Researcher: The starting design is a nanobody against a viral replication-associated protein.

The target sequence is: MGILSIVLRGISGVGKSVLTHYLERVLHKLGKRVAVISKDAYRTYLNEREGYHYTKEEERRVTEWYRETYRRTAERDDLDYIICDNTHTREEEVLIPCTLTGNVEKAVVIFVGNNTSRTNSSVPEEVIERQRSELEETTPLMINLYAGGAIEWFVIPPRSSDENVAREMIEEFEIIKQECI

The nanobody sequence is: QVQLQESGGGLEQAGDSLRLSCAASGLTSSSYNMGWFRQAPGKEREFVAYINTYLDITYYTNSVKGRFTISRDNAKNTVYLQMNSLKPEDTAVYYCARARGYRVLYSPSSADYWGQGTQVTVSS

Backbone model:
Amino acid sequence: MGILSIVLRGISGVGKSVLTHYLERVLHKLGKRVAVISKDAYRTYLNEREGYHYTKEEERRVTEWYRETYRRTAERDDLDYIICDNTHTREEEVLIPCTLTGNVEKAVVIFVGNNTSRTNSSVPEEVIERQRSELEETTPLMINLYAGGAIEWFVIPPRSSDENVAREMIEEFEIIKQECI
Amino acid sequence: QVQLQESGGGLEQAGDSLRLSCAASGLTSSSYNMGWFRQAPGKEREFVAYINTYLDITYYTNSVKGRFTISRDNAKNTVYLQMNSLKPEDTAVYYCARARGYRVLYSPSSADYWGQGTQVTVSS
Repeated sequence: MGILSIVLRGISGVGKSVLTHYLERVLHKLGKRVAVISKDAYRTYLNEREGYHYTKEEERRVTEWYRETYRRTAERDDLDYIICDNTHTREEEVLIPCTLTGNVEKAVVIFVGNNTSRTNSSVPEEVIERQRSELEETTPLMINLYAGGAIEWFVIPPRSSDENVAREMIEEFEIIKQECI
Repeated sequence: QVQLQESGGGLEQAGDSLRLSCAASGLTSSSYNMGWFRQAPGKEREFVAYINTYLDITYYTNSVKGRFTISRDNAKNTVYLQMNSLKPEDTAVYYCARARGYRVLYSPSSADYWGQGTQVTVSS
């Protein structure tokens, strides 16, 4: 039985981490084995050990860490799901989990909100607007990945996640996994 | 029980316009993802257009971008496909569909309900 990657997508502050929390909880309650990959968690790790600064070089380092960590995690044979809790607004980020590799048979992309969704993040507005532009720029890539069979898409409103929403999505994820057999 | 009823198909000349309607009944509170597919003779059913009726997110297959517009009237539980600048290649049976759950509707396997279809024929 292969791995299904759950790829969160959306601007900062739309509720991706809350959705990740509920997805992980429900999957654990169902006895599923889950790995969560988060750039933010890695930045926290770096900050605690050596200090972290938001520079282009350090952000490149974090993206390369994400690429290698995902590749290694996708080769595991003891997982049912990988949750990738990042914005995935840039092509480079999208292709990491959506280029099926290792034991990953399919990815589901969950778009949380839309390009005009309100945010409750402390992230500066110019960063949010760049993320919105990046989402528009990478929509053709998402369509191409869908047409190639690598992904399925889900869309939910921003900040609408609860245990029931997660449970409904996981029911669909299980159907998608069955279709890959 | 969910039912989808297409209407508005017909015979048109190339360059003309046509508007398809999909009236829905029996929808549940989470029925946001709707779309249009088409099937030409001897071909598989293919995606045409998608709308999320809550967020107004739309997507189109490349061959119809700029010519076709999907829209909705939630008060009437109706989705529309405005088809401008028709080409003979648009000749097909057009199907309305509802997606399963929160899925974006790009594949026939993502749909859980279909309409009966309406024929669109475009002559040279």

How does it sit?

Modeller: These structures and binding effects are computed predictions, with no experiments behind them. Numbering runs sequentially along each chain, without an antibody scheme. The binder's CDR3 lies along a target strand, with Tyr102 and Val104 making backbone hydrogen bonds to target Val155 and Trp153. Binder Arg100 and Arg103 form salt bridges with target Glu172. In CDR2, Ile57 rests on target Phe111 and Asn114, and Tyr59 on target Thr139, Ile143 and Trp153.

Researcher: Binder Tyr54, in CDR2, leans on target Pro157. Would p.Tyr54Ser count as affinity-maturing?

Modeller: Yes, it matures predicted affinity, and this variant becomes the reference. Serine only grazes Pro157, while binder Ser110 gains a hydrogen bond to target Tyr146. Removing the bulky ring may let the binder settle differently, though the local contacts don't explain the gain.

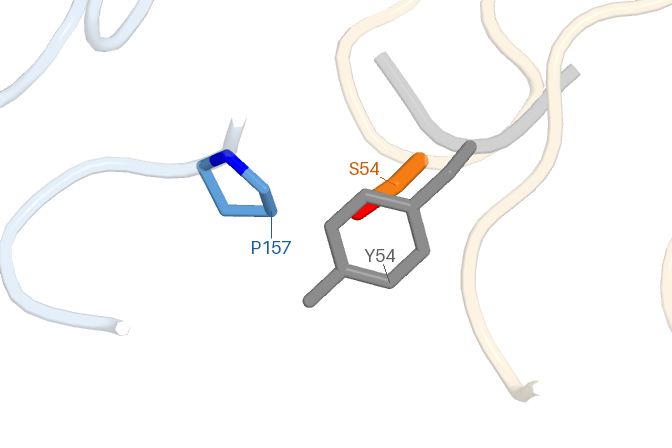
Binder swap p.Tyr54Ser beside target Pro157, with the old side chain gray, the new one orange and target residues blue. Each close-up shows one of several predicted models, with close polar atoms joined by dashes; a bond that most other predictions lack is treated as absent in the text.

Researcher: In CDR3, Tyr106 lies against target Tyr146 and Ala147. How does p.Tyr106Arg affect affinity?

Modeller: Predicted affinity decreases. Arginine still touches Tyr146 but loses Ala147, and the hydrogen bond from binder Ser110 disappears. This uncharged patch probably suits a ring better than a flexible, charged chain.

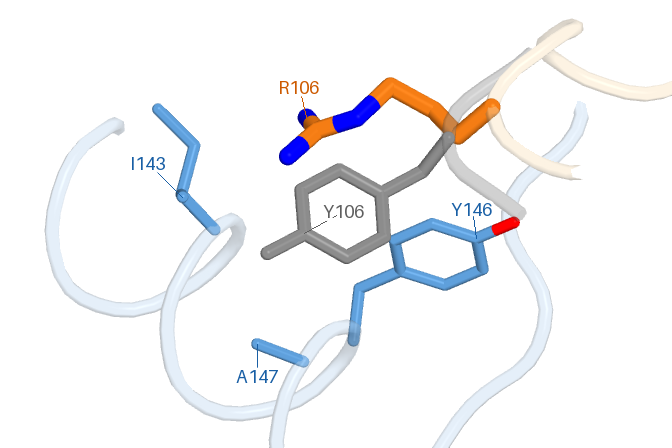
Swap p.Tyr106Arg with target Ile143, Tyr146 and Ala147.

Researcher: Asn33, in CDR1, just brushes target Val155. Is p.Asn33Gly harmful or helpful?

Modeller: Neither; it is predicted to be roughly neutral, so the reference stands. Glycine makes no lasting contact, while binder Leu55 picks up target Val155 and Ile156, perhaps offsetting a small loss.

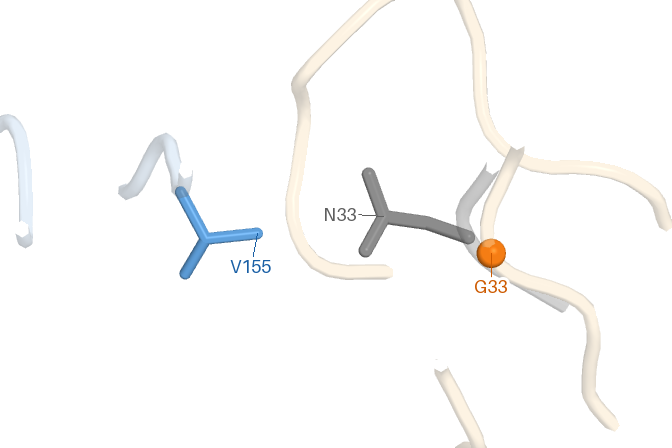
Swap p.Asn33Gly near target Val155.

Researcher: Besides its backbone bond, CDR3's Tyr102 contacts target Ile156, Val165, Glu168 and Met169, and hydrogen-bonds to Glu168. Would p.Tyr102His mature affinity?

Modeller: No, it erodes predicted affinity. Histidine keeps both hydrogen bonds but no longer packs against Val165 or Glu168, and binder Ser110 loses its bond. The smaller ring likely covers too little of the target helix.

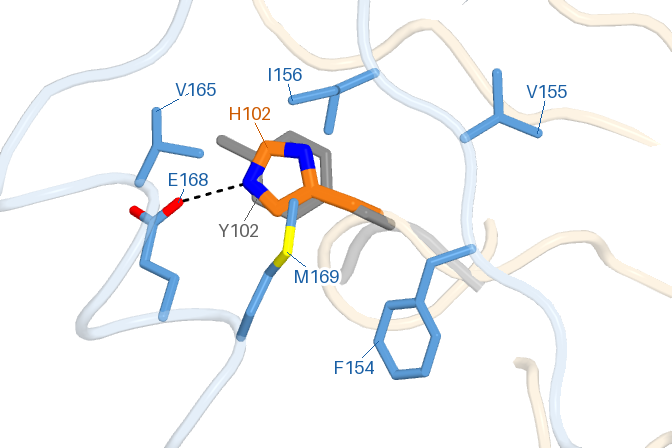
Swap p.Tyr102His with target Val155, Ile156, Val165, Glu168 and Met169.

Researcher: In the reference, CDR3's Arg103 forms salt bridges with target Glu152 and Glu172 and lies against Phe154 and Ile176. What does p.Arg103Leu do to affinity?

Modeller: Predicted affinity falls sharply. Leucine retains only Phe154, and binder Ser110 again loses its bond. A nonpolar side chain cannot pair with the glutamates, which is the likely cost.

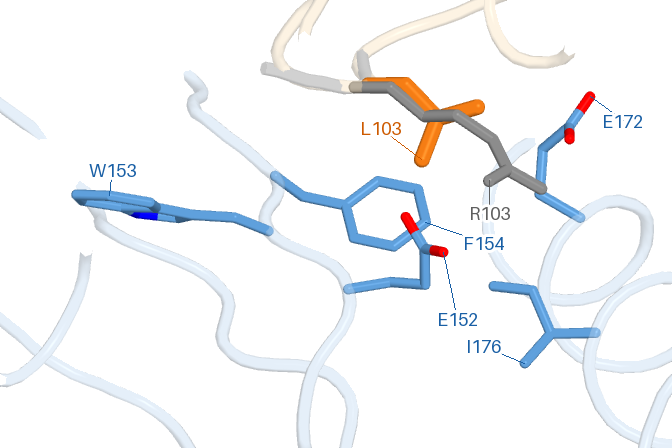
Swap p.Arg103Leu with target Glu152, Phe154, Glu172 and Ile176.

Researcher: Does p.Arg103His, at that same position between the glutamates, harm or help the complex?

Modeller: It is predicted to harm it, though less than leucine. Histidine also keeps only Phe154, and binder Tyr102 loses its packing against target Glu168. Shorter and mostly uncharged, histidine seems a poor stand-in for arginine.

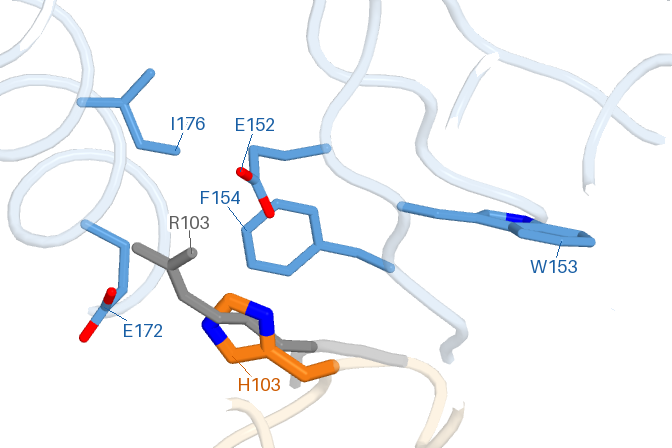
Swap p.Arg103His with target Glu152, Phe154, Glu172 and Ile176.

Researcher: Would replacing those salt bridges' arginine with an amide, p.Arg103Asn, mature affinity?

Modeller: No, predicted affinity erodes badly. Again only target Phe154 remains, so polarity alone seems insufficient without reach and positive charge. With all three replacements, binder Val104 gains target Phe154 and binder Tyr106 gains target Trp153, without making up the loss. The contacts don't explain why histidine suffers least.

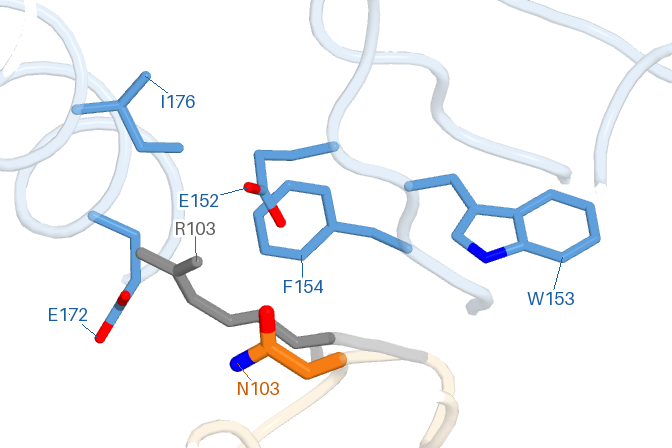
Swap p.Arg103Asn with target Glu152, Phe154, Glu172 and Ile176.

Researcher: Next along CDR3, Val104 touches target Trp153 and Val155, with hydrogen bonds involving backbone to Trp153 and Tyr146. How does p.Val104Phe affect affinity?

Modeller: Predicted affinity increases, making this the reference. Phenylalanine gives up the Tyr146 bond but keeps the rest and reaches target Ile143, plausibly filling hydrophobic space between strand and helix. Binder Asn33 gains a hydrogen bond to the target's Val155 backbone. In CDR2, Leu55 gains target Asn115, while Leu55 and Ile57 lose contacts with target Asn114.

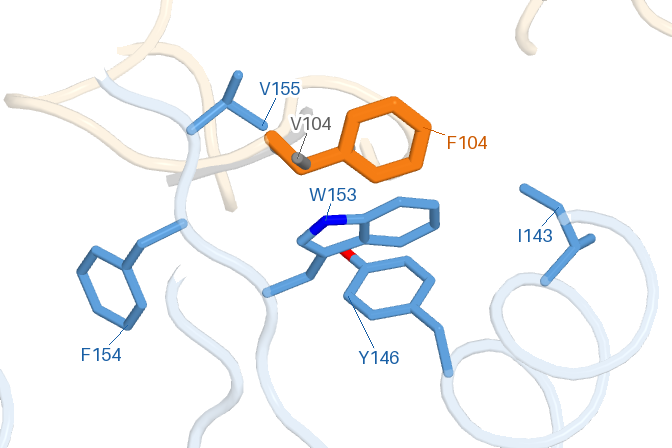
Swap p.Val104Phe with target Ile143, Tyr146, Trp153 and Val155.

Researcher: Phe104 now spans target Ile143, Trp153 and Val155. Is p.Phe104Ala harmful or helpful?

Modeller: Very harmful, by prediction. Alanine keeps its backbone bond and packing with Trp153 but loses Ile143 and Val155, and binder Asn33 loses its bond. A methyl group probably leaves that space empty.

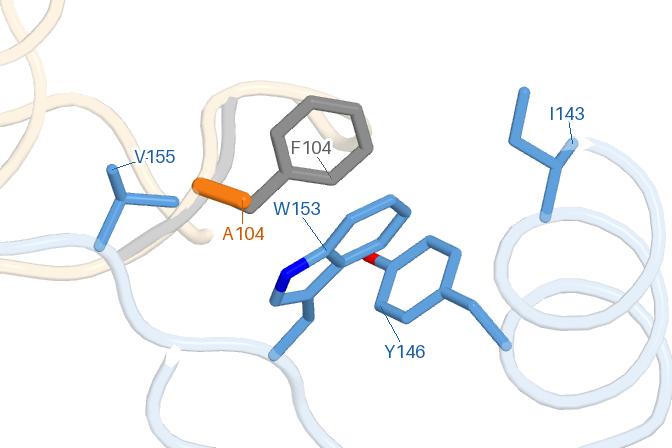
Swap p.Phe104Ala with target Ile143, Tyr146, Trp153 and Val155.

Researcher: Binder Tyr102 still covers target Ile156, Val165, Glu168 and Met169. Would p.Tyr102Thr be an affinity-maturing swap?

Modeller: No, predicted affinity erodes. Threonine keeps Ile156 and the backbone bond to target Val155 but loses the helix residues. As with histidine, the likely problem is too little reach.

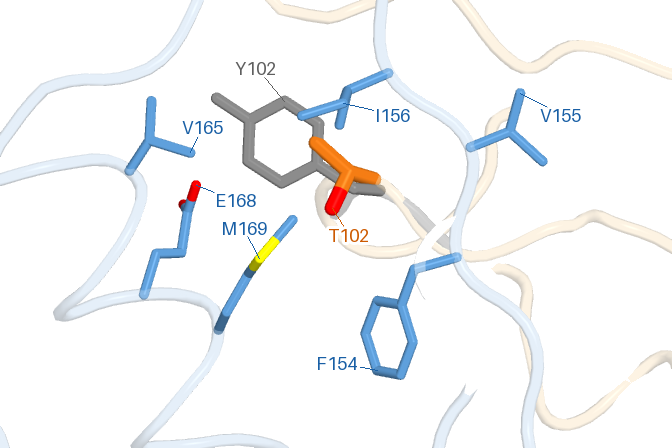
Swap p.Tyr102Thr with target Val155, Ile156, Val165, Glu168 and Met169.

Researcher: Back at the ring lying on target Ile143, Trp153 and Val155, what is the effect of p.Phe104Ile?

Modeller: Predicted affinity drops steeply. Isoleucine holds Trp153 and Val155 but misses Ile143. Binder Tyr102 gains a hydrogen bond to target Glu168, but binder Asn33 loses its own and Leu55 leaves target Asn115. Being hydrophobic is apparently not enough without the ring's length and shape.

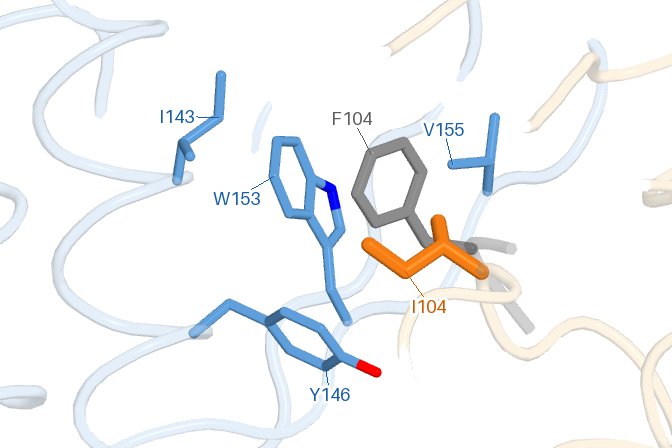
Swap p.Phe104Ile with target Ile143, Tyr146, Trp153 and Val155.

Researcher: CDR2's Leu55 sits against target loop residues Gly113, Asn115 and Pro157. Does p.Leu55Ile hurt or help?

Modeller: Neither; the prediction is about level, and leucine stays. Isoleucine keeps Gly113 and Pro157 and drops Asn115, suggesting that contact matters little.

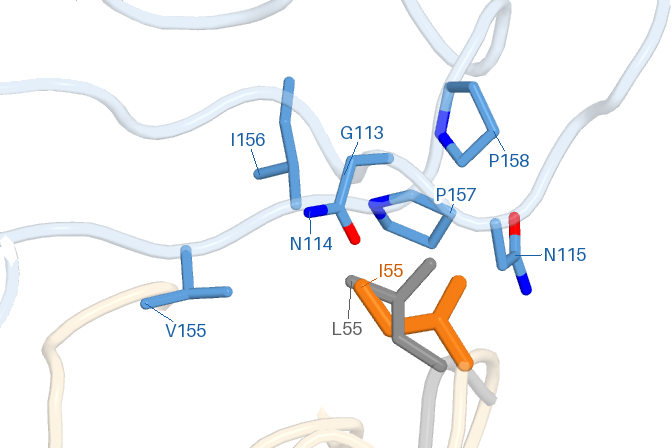
Swap p.Leu55Ile with target Gly113, Asn115 and Pro157.

Researcher: Nearby, binder Ile57 now contacts only target Phe111. Would p.Ile57Phe mature affinity?

Modeller: Yes, predicted affinity improves, and this becomes the reference. Phenylalanine keeps Phe111 and adds target Trp153 and Val155, which binder Phe104 also touches. The two rings probably bury a shared hydrophobic surface.

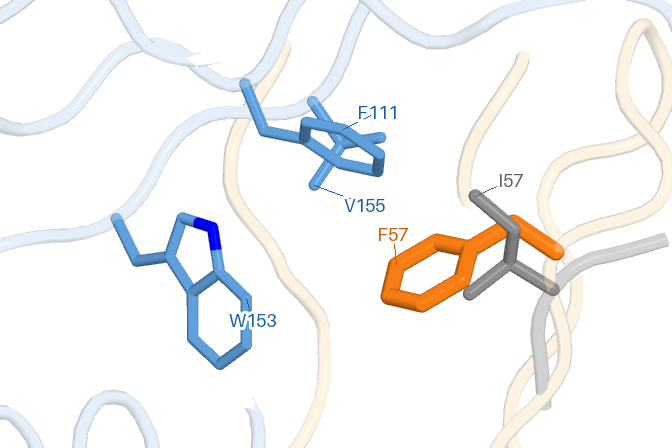
Swap p.Ile57Phe with target Phe111, Trp153 and Val155.

Researcher: With Phe57 in place, binder Phe104 still contacts target Ile143, Trp153 and Val155. How does the reversion p.Phe104Val affect affinity?

Modeller: Predicted affinity decreases greatly. Valine adds target Phe154 but loses Ile143. Binder Asn33 loses its bond, and binder Ser54 its contact with target Pro157. Phe57 apparently cannot substitute for the ring at 104.

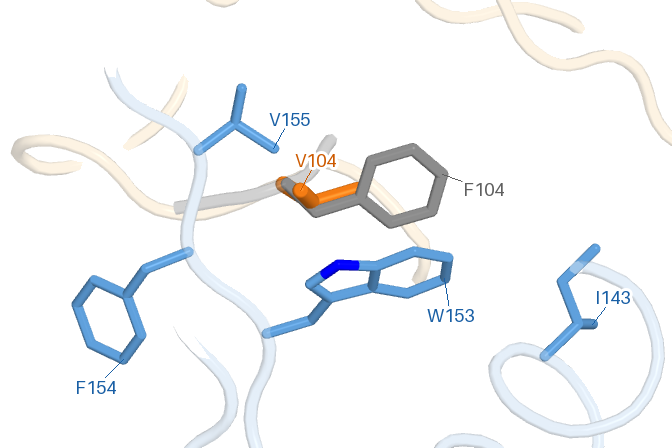
Swap p.Phe104Val with target Ile143, Trp153, Phe154 and Val155.

Researcher: And against this same reference, with those same ring contacts, is p.Phe104Ile harmful or helpful?

Modeller: It is again predicted to be very harmful. Isoleucine touches target Tyr146 and Trp153 but loses Ile143 and Val155. Binder Asn33 loses its bond, Tyr59 leaves target Thr139, and Tyr106 leaves target Ile143. Every smaller residue tried at 104 misses Ile143, which supports reach as the explanation.

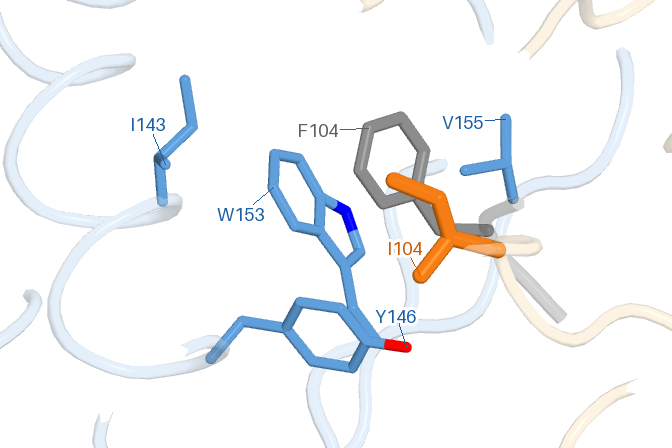
Swap p.Phe104Ile, in the Phe57 background, with target Ile143, Tyr146, Trp153 and Val155.

Researcher: Which design comes out best overall?

Modeller: The one carrying p.Tyr54Ser/p.Ile57Phe/p.Val104Phe. It is predicted to bind far better than the start, with a confidently modelled interface.

Its sequence is: QVQLQESGGGLEQAGDSLRLSCAASGLTSSSYNMGWFRQAPGKEREFVAYINTSLDFTYYTNSVKGRFTISRDNAKNTVYLQMNSLKPEDTAVYYCARARGYRFLYSPSSADYWGQGTQVTVSS

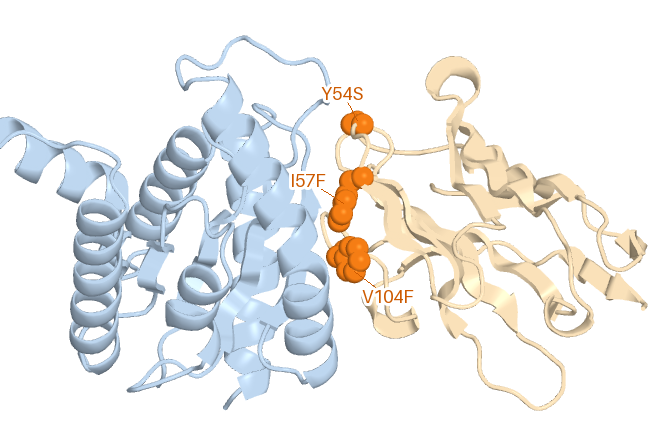
The whole final complex, with the target pale blue, the binder pale orange and side chains that differ from the start as orange spheres.

Researcher: So what does this target want from a binder?

Modeller: The predictions favor a CDR3 paired by its backbone with target Trp153 and Val155, with large side chains around that pairing. Binder position 104 does best with phenylalanine reaching target Ile143, and phenylalanine at 57 extends the hydrophobic cover toward target Phe111. Position 103 favors arginine's long, positive side chain between target Glu152 and Glu172. Tyrosine suits 102, against the helix bearing target Val165, Glu168 and Met169, and 106, against target Tyr146.

At the edge, serine is preferred to tyrosine at binder 54, and isoleucine is tolerated at 55. Glycine at 33 looks neutral, but only in a variant predating Asn33's hydrogen bond. Above all, the predictions argue against shrinking 104 or removing the charge at 103, and less strongly against shortening 102 or putting arginine at 106.